The surface that this binder covered on its target, an Enterobacterales type 1 fimbrial protein, was a stretch of beta strands bordered by loops rich in glycine. The binder was a helical miniprotein of 68 residues.

Target sequence: MNVFLKITSIAALVIGGTNIAHAAINSDVEISGNIVTHTCDVSVPQPSYDLGNFAPVAFGTSGKENAVGAKHFILSVKNCAGNLEKSGDMLSVQVYETGTTNGADPSNFYGADNGTNAGITLTMSGGVPTGGTSVSPASPTYEIYKAVKDTDPITGKVWPIVVTAAMKAVAVPTPGAVKANLRFTMAE

Starting binder sequence: MEEILEQMIKLFREDVKGKSKEKQLEAYRLKYKVFREFLENEGVSEESIEELLQRFREAVEEIIAENN

The two are predicted to dock like this:
């Protein structure tokens, strides 16, 4: 009894065999959000970076010796509000591919290789780890700040993180385009 | 390295708008640490690191003076 009444009030047709979502009598919309203990914005200075053009020999004898075309930019973690809950909690960013993944080495390189055997590497610095830290699809999280107390406020704080992007190969590369579409976001 | 220096100065200027002098100095210390760590990681000579950090400090001092 209750199942029949609920089905008639939902846009899904209970009576007709197969249902087509495009022609519902009613329309249902899910509206959702999250309440969190802290938020920050993540921004970059430019929407694109051109690493340049390189011959295969620039990558080294095996193709794996050299990263080429390094460009540096500051990732800004800013407009923070709220707090970290517990001492030792990490404020982190995550970098993931929004475009085509690397066919030659999808765990270590961002971006499509387009048959080149090459991809985009990232190194980040200025956060919790000292020195440059490799960031990859397999290890996409970079730690920015470690809470030093419970209820550690981050409102109004700004963290500059230096990102270095370069091309690297898994074998002697062949000519072609190497392109990554990246999203930098706060890790949950 | 000139690009990162310029970007760090720009970020500092944006960061400190409307903040107290104490908060401006806090922002400087963090950016100084980040800039130095980056330069060390890139293998920049100590002489060049000191020169670039001096230029950063001078720009920061001007910005703080403008805001106070």
């Amino acid at each position: 009894m209750n199942v029949f009444l609920k089905i008639t009030s939902i846009a899904a047709l209970v009576i007709g065999g197969t249902n087509i979502a495009h022609a519902a009598i009613n329309s249902d919309v899910e509206i959702s959000g999250n309440i969190v203990t802290h938020t920050c914005d993540v921004s970059v200075p430019q929407p694109s970076y051109d690493l340049g053009n390189f011959a295969p020999v620039a990558f080294g004898t095996s193709g794996k010796e050299n990263a080429v075309g390094a460009k540096h930019f500051i990732l800004s973690v800013k407009n923070c509000a709220g707090n970290l809950e517990k001492s030792g909690d990490m404020l982190s960013v995550q970098v993931y591919e929004t475009g085509t993944t690397n066919g030659a080495d999808p765990s270590n390189f961002y971006g499509a290789d387009n048959g080149t055997n090459a991809g985009i590497t990232l190194t980040m610095s200025g956060g919790v780890p000292t020195g440059g830290t490799s960031v990859s699809p397999a290890s996409p999280t970079y730690e920015i700040y470690k809470a030093v107390k419970d209820t550690d406020p981050i409102t109004g704080k700004v963290w500059p993180i230096v990102v270095t992007a370069a091309m690297k190969a898994v074998a002697v590369p062949t000519p072609g385009a190497v392109k990554a579409n990246l999203r930098f976001t706060m890790a949950e | 390295m000139e690009e990162i220096l310029e970007q760090m100065i720009k970020l500092f200027r944006e960061d400190v708008k409307g903040k107290s002098k104490e908060k401006q100095l806090e922002a400087y210390r963090l950016k100084y640490k980040v800039f130095r760590e980056f330069l060390e990681n890139e293998g920049v000579s100590e002489e060049s690191i000191e020169e670039l950090l001096q230029r950063f400090r001078e720009a920061v001092e001007e910005i703080i003076a403008e805001n106070n």

All structures and effects on binding here came from computation, and none were tested at the bench. Each step changed the best design so far, called the baseline, and was judged against it.

## Step 1: Lys31 to Phe and Phe38 to Gln

Lys31 and Phe38, both in the binder's second helix, had no contacts to speak of, since the starting design could not be placed reliably on the target. With Phe31 and Gln38 introduced, the predicted affinity of the binder for the target rose, and this became the baseline.

Phe31 rested against the target's Val158 and Pro160, while Gln38 hydrogen bonded to Ser125 and lay against Val162. A nonpolar anchor and a polar one may have fixed the helix in place, though their shares of the gain could not be separated.

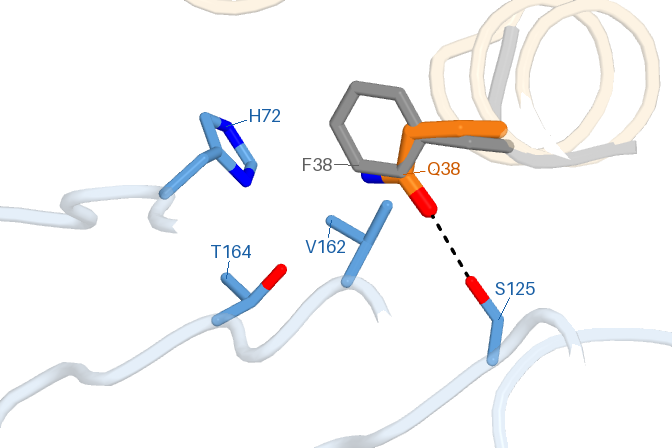
The binder's Phe38 to Gln, with the old side chain in gray, the new one in orange, and the target's His72, Ser125, Val162 and Thr164 in blue. Throughout, dashed lines are the polar contacts of just the one model drawn; the text goes by what most predictions agree on, which may be fewer bonds.

## Step 2: Glu42 to Asn

Farther along the second helix, Glu42 only grazed the target's His72 and Thr164. All told, the Asn42 variant was predicted to bind the target far more weakly, and it was dropped.

It had no dependable position on the target. Glutamate's reach or charge may have mattered near His72, but such light contact did not explain so large a loss.

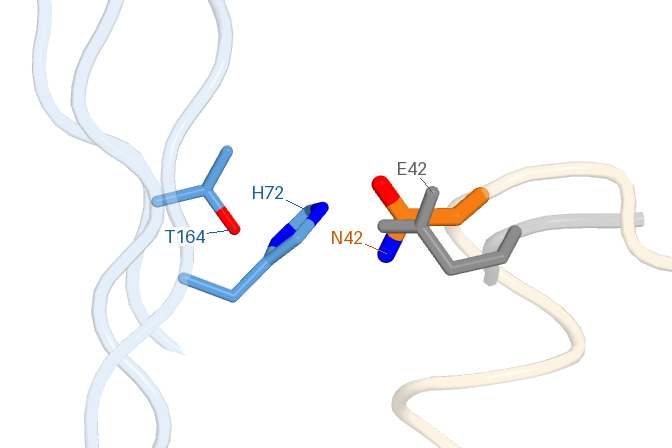
Glu42 to Asn, beside the target's His72 and Thr164.

## Step 3: Gln38 to Tyr

Gln38 had been hydrogen bonding to the target's Ser125 and lying against Val162. Against the target, Tyr38 made for a worse binder in the model, so the glutamine stayed.

The placement became uncertain, as it had been in the starting design with Phe here. Tyrosine can hydrogen bond too, but its rigid ring probably suited this spot less than a slender, flexible amide.

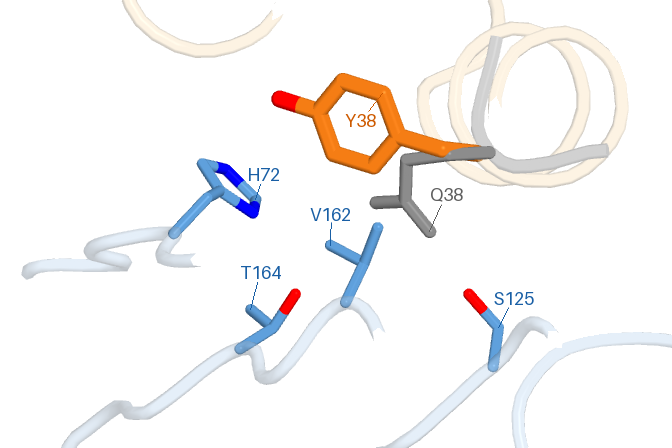
Gln38 to Tyr, near the target's His72, Ser125, Val162 and Thr164.

## Step 4: Lys19 to Gln

From the loop between the binder's first two helices, Lys19 hydrogen bonded to the backbone of the target's Gly156. The predicted binding outlook for Gln19 was likely negative, and it was not kept.

No clear docking arrangement emerged. The shorter glutamine may have missed that backbone while offering little nonpolar surface in exchange.

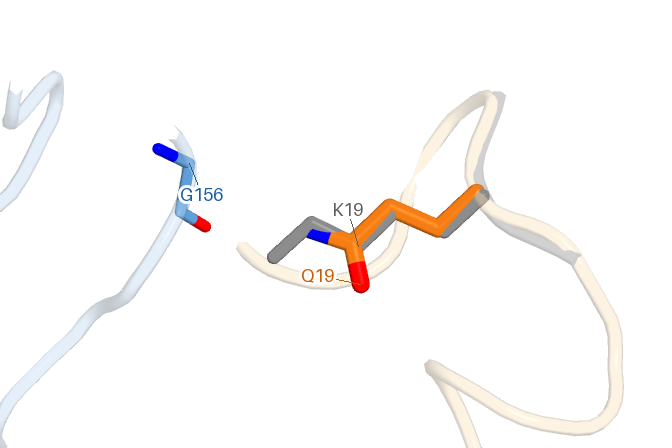
Lys19 to Gln, overlaid on the baseline pose near the target's Gly156.

## Step 5: Val34 to Ile

Val34, in the middle of the second helix, sat against the target's Gly126 and Pro160. With Ile34, this binder was expected to grip the target much worse, so valine remained.

The model no longer settled on a binding position. Isoleucine adds only one carbon, which suggested a close fit with no room to spare.

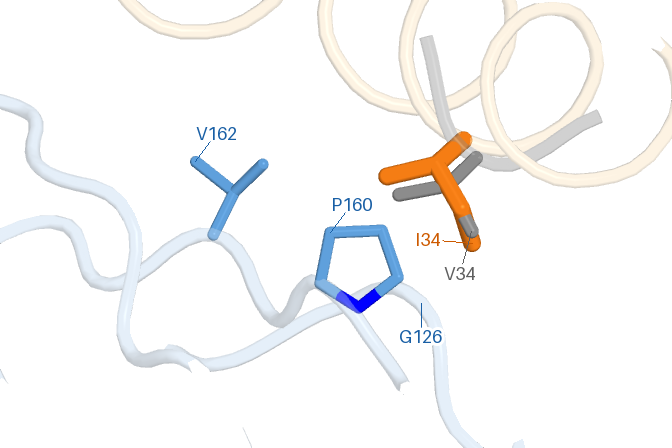
Val34 to Ile, with the target's Gly126, Pro160 and Val162.

## Step 6: Leu11 to Gln

In the binder's first helix, Leu11 leaned on the target's Ser76 and Pro160. It would seem that Gln11 left the computed affinity for the target higher, and it joined the baseline.

The glutamine lay against Ile74 and hydrogen bonded to Ser76, a hydroxyl that leucine could cover but not satisfy. Nearby, the binder's Asp15 gained a hydrogen bond to Ser76 and a salt bridge to Lys78. Its Gln7 left Ile74 for the backbone of His72, and its Leu30 eased away from Trp159. The benefit probably came from this wider polar rearrangement.

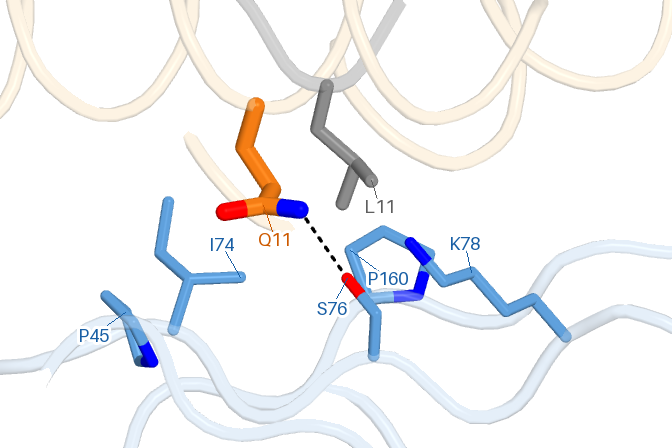
Leu11 to Gln, among the target's Pro45, Ile74, Ser76, Lys78 and Pro160.

## Step 7: Asn41 to His

Asn41, in the second helix, brushed the target's Ser125, Gly131 and Gly132. With His41 introduced, the modelled affinity fell sharply, and the baseline stood.

The variant could not be placed with any assurance. A ring may have been too bulky so close to the target's glycine loop, although the faint original contacts offered little evidence.

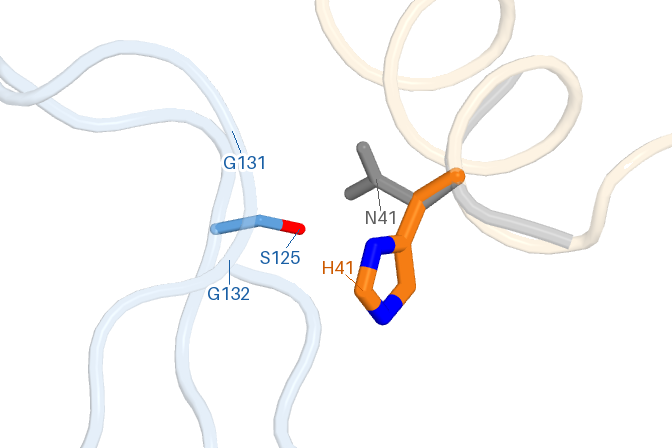
Asn41 to His, overlaid on the baseline pose beside the target's Ser125, Gly131 and Gly132.

## Step 8: Phe31 to Met

The binder's Phe31 rested on the target's Pro160. All told, the Met31 variant was predicted to bind much more weakly, and it was set aside.

Its position on the target was unresolved. Aromatic rings stack well on proline, and a flexible methionine, though also nonpolar, presumably could not replace that flat face.

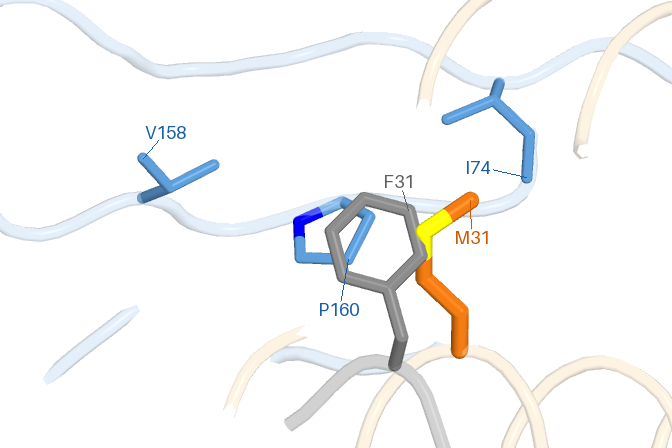
Phe31 to Met, near the target's Ile74, Val158 and Pro160.

## Step 9: Asp15 to Glu

Asp15, in the first helix, hydrogen bonded to the target's Ser76, formed a salt bridge with Lys78 and touched Val158. Glu15 made for a far worse predicted binder, so aspartate was retained.

The model found no convincing pose. Since the charge was unchanged, length was the likely problem: an extra methylene could carry the carboxylate past the point where it served both Ser76 and Lys78.

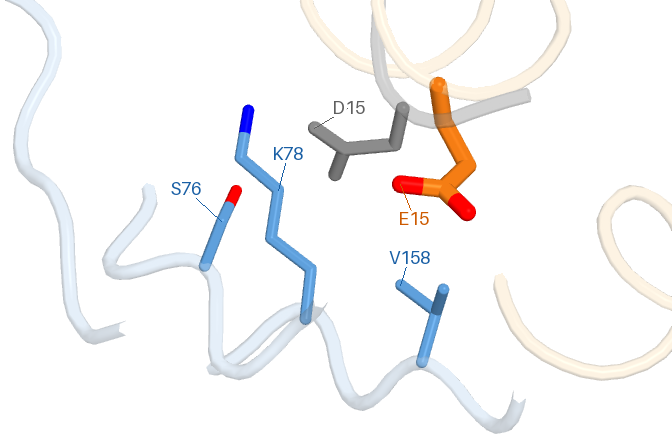
Asp15 to Glu, with the target's Ser76, Lys78 and Val158.

## Step 10: Glu26 to Arg

Early in the second helix, Glu26 made only glancing contact with the target's Lys157. For Arg26, the computed binding outlook was strongly negative, and the substitution went no further.

The binder lost its defined placement. Charges act over a distance, so putting a positive group near Lys157 plausibly turned attraction into repulsion.

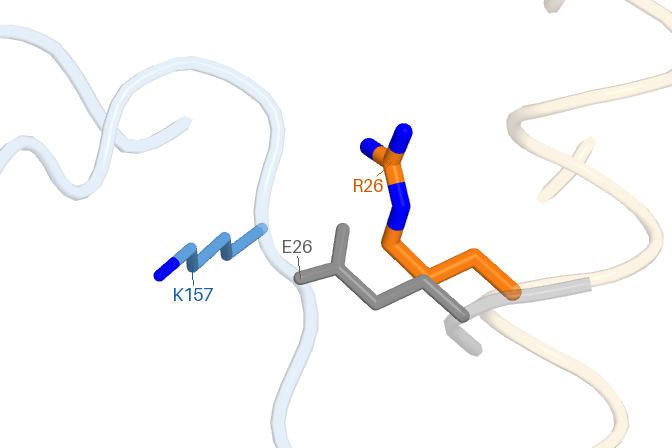
Glu26 to Arg, facing the target's Lys157.

## Step 11: Leu30 to Asn

Leu30, one turn along the same helix, skimmed the target's Val158, Trp159 and Pro160. With Asn30, this binder was predicted to grip the target far better, and it became the baseline.

The asparagine hydrogen bonded to the backbone of Val158, and the binder's Lys23 gained a hydrogen bond to the backbone of Thr155. Although the neighboring target side chains were nonpolar, the useful partner here was apparently the main chain, which a short amide could engage and leucine could not.

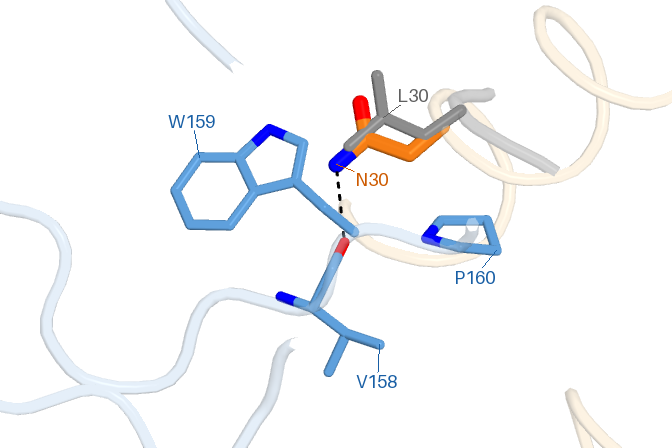
Leu30 to Asn, alongside the target's Val158, Trp159 and Pro160.

## Step 12: Gln7 to Lys and Lys23 to Glu

Gln7, in the first helix, hydrogen bonded to the target's backbone at His72, and Lys23, in the second, did so at Thr155. It would seem that Lys7 and Glu23 together left the predicted affinity about where it was, and neither was adopted.

Lys7 kept the bond to His72, whereas Glu23 merely brushed Gly156. The binder's Lys33 and Glu37 picked up backbone hydrogen bonds to Gly127 and Gly126, respectively. Gains and losses may have cancelled, but neither substitution was tested alone.

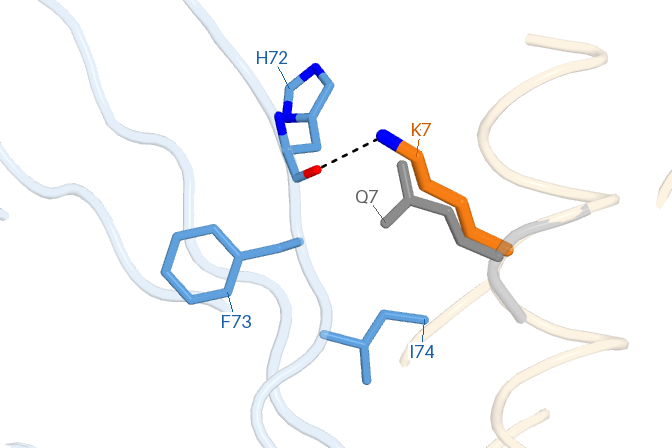
Gln7 to Lys, near the target's His72, Phe73 and Ile74.

## Step 13: Gln7 to Tyr

In the baseline, Gln7 still hydrogen bonded to the backbone of the target's His72. With Tyr7 introduced, the computed affinity dropped steeply, and glutamine stayed.

The tyrosine lost that bond and hardly reached Ile74, while the binder's Glu26 came away from Lys157. New contacts from its Ala27 to Val158, Lys33 to Gly127 and Glu37 to Gly126 did not compensate. Position 7 seemed to need a flexible hydrogen bond donor, as glutamine and lysine both were.

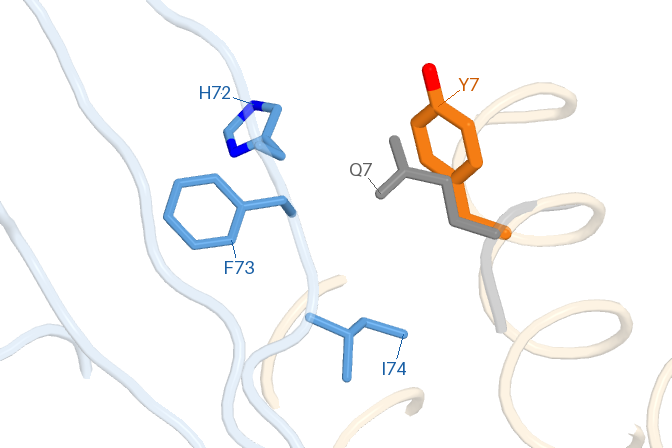
Gln7 to Tyr, beside the target's His72, Phe73 and Ile74.

## Step 14: Lys33 to Leu

Lys33 reached from the second helix to hydrogen bond with the backbone of the target's Gly126. All told, the Leu33 variant was expected to bind more weakly, and it was discarded.

Leucine made no lasting contact, probably because this loop offered backbone polar groups and little for a short nonpolar side chain. The binder's Glu37 gained a bond to the Gly126 backbone, evidently an incomplete replacement.

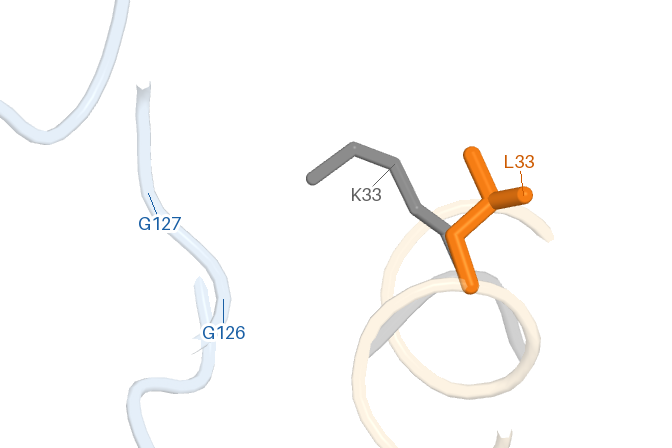
Lys33 to Leu, by the target's Gly126 and Gly127.

## Step 15: Asn41 to Ser

By now the binder's Asn41 lay against the target's Gly131. Ser41 made for a worse binder in the predictions, so asparagine was kept.

Serine had no consistent contact with the target, though the binder's Glu42 gained a hydrogen bond to His72. With histidine also faring poorly, asparagine looked like the right size to meet the loop without crowding it.

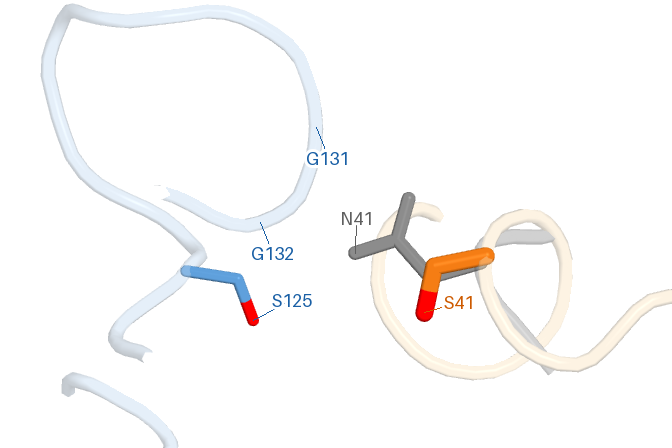
Asn41 to Ser, near the target's Ser125, Gly131 and Gly132.

## Step 16: Gln11 to Met and Asn30 to Gly

The binder's Gln11 touched the target's Ile74 and hydrogen bonded to Ser76, while its Asn30 held the backbone of Val158. The modelled binding outlook for Met11 with Gly30 was very negative, and both were rejected.

No trustworthy pose remained. Both substitutions removed a hydrogen bonding amide, and glycine also tends to loosen helices, so either or both could have been responsible.

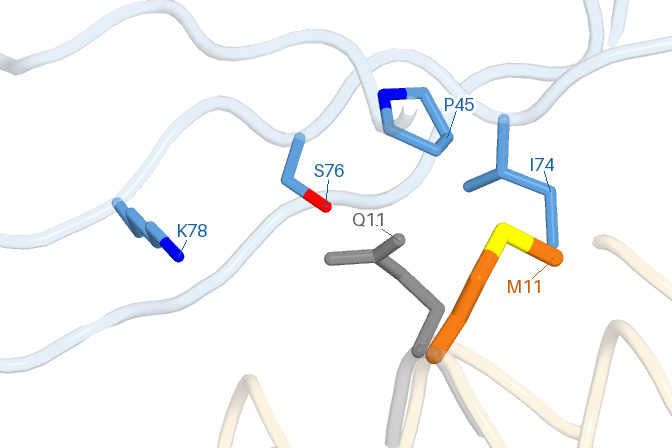
Gln11 to Met, overlaid on the baseline pose with the target's Pro45, Ile74, Ser76 and Lys78.

## Step 17: Lys19 to Leu

In this baseline, the binder's loop residue Lys19 lay against the target's Val158. With Leu19, this binder was predicted to grip the target better, and the substitution was carried forward.

Leucine touched Gly156 and Val158 only lightly, and the binder's distant Glu42 gained a hydrogen bond to His72. That bond had also appeared with Ser41, so the contacts did not really explain the gain. Nonpolar character near Val158 may have helped, which would fit glutamine's poor showing here in an earlier baseline.

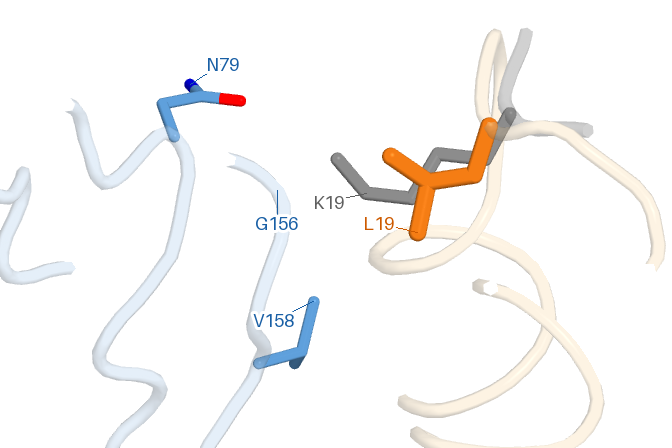
Lys19 to Leu, near the target's Asn79, Gly156 and Val158.

## Step 18: Ile4 to Val

Near the start of the first helix, Ile4 just grazed the target's His72. It would seem that Val4 left the expected affinity essentially where it was, and the baseline was unchanged.

Valine settled against His72, but this contact at the rim probably contributed little with either side chain.

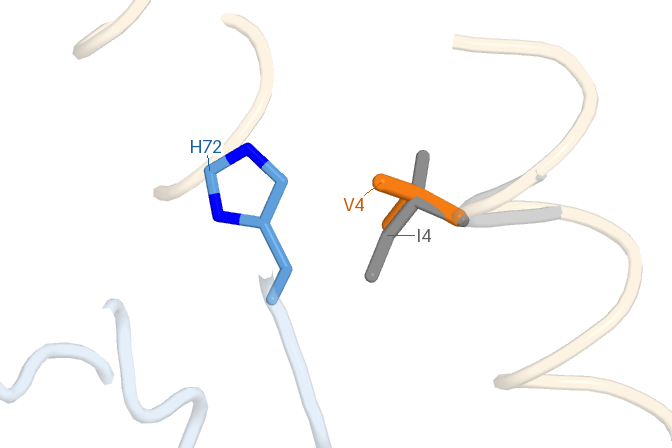
Ile4 to Val, next to the target's His72.

## What the target wanted

The best design came from step 17 and carried Leu11 to Gln, Lys19 to Leu, Leu30 to Asn, Lys31 to Phe and Phe38 to Gln. It had a well-defined modelled interface and was predicted to bind far better than the start.

Final binder sequence: MEEILEQMIKQFREDVKGLSKEKQLEAYRNFYKVFREQLENEGVSEESIEELLQRFREAVEEIIAENN

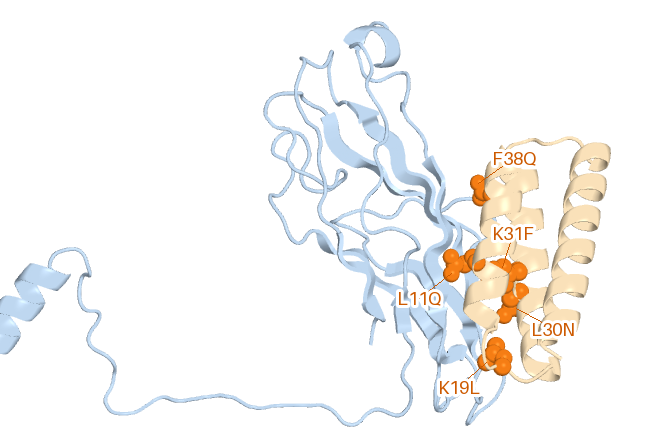
The final complex, with the target in pale blue, the binder in pale orange, and side chains that differ from the start as orange spheres.

The predictions favored a small, snug nonpolar center: an aromatic ring at binder position 31 on the target's Pro160, and a valine at 34 against Gly126 and Pro160. Around it, they favored polar side chains of suitable length. On the first helix, that meant a flexible donor at 7 for the His72 backbone, glutamine at 11 for Ile74 and Ser76, and aspartate at 15 for Ser76 and Lys78.

On the second helix, the favored residues were glutamate at 26 for its salt bridge to Lys157, glutamine at 38 for Ser125 and Val162, asparagine at 41 near Gly131, and glutamate at 42 for His72. Target backbone was a recurring partner, with the binder's Asn30 bonding to Val158, Lys33 to Gly126, Lys23 to Thr155 and Glu37 to Gly131. Leucine was preferred at loop position 19, for less clear reasons.

The predictions argued against rings at 7, 38 and 41, a positive charge facing Lys157, and nonpolar side chains at 30 and 33, where backbone hydrogen bonds were available. They also warned against assuming that conservative substitutions were safe, since one extra carbon at 15 or 34 was enough to lose the modelled pose.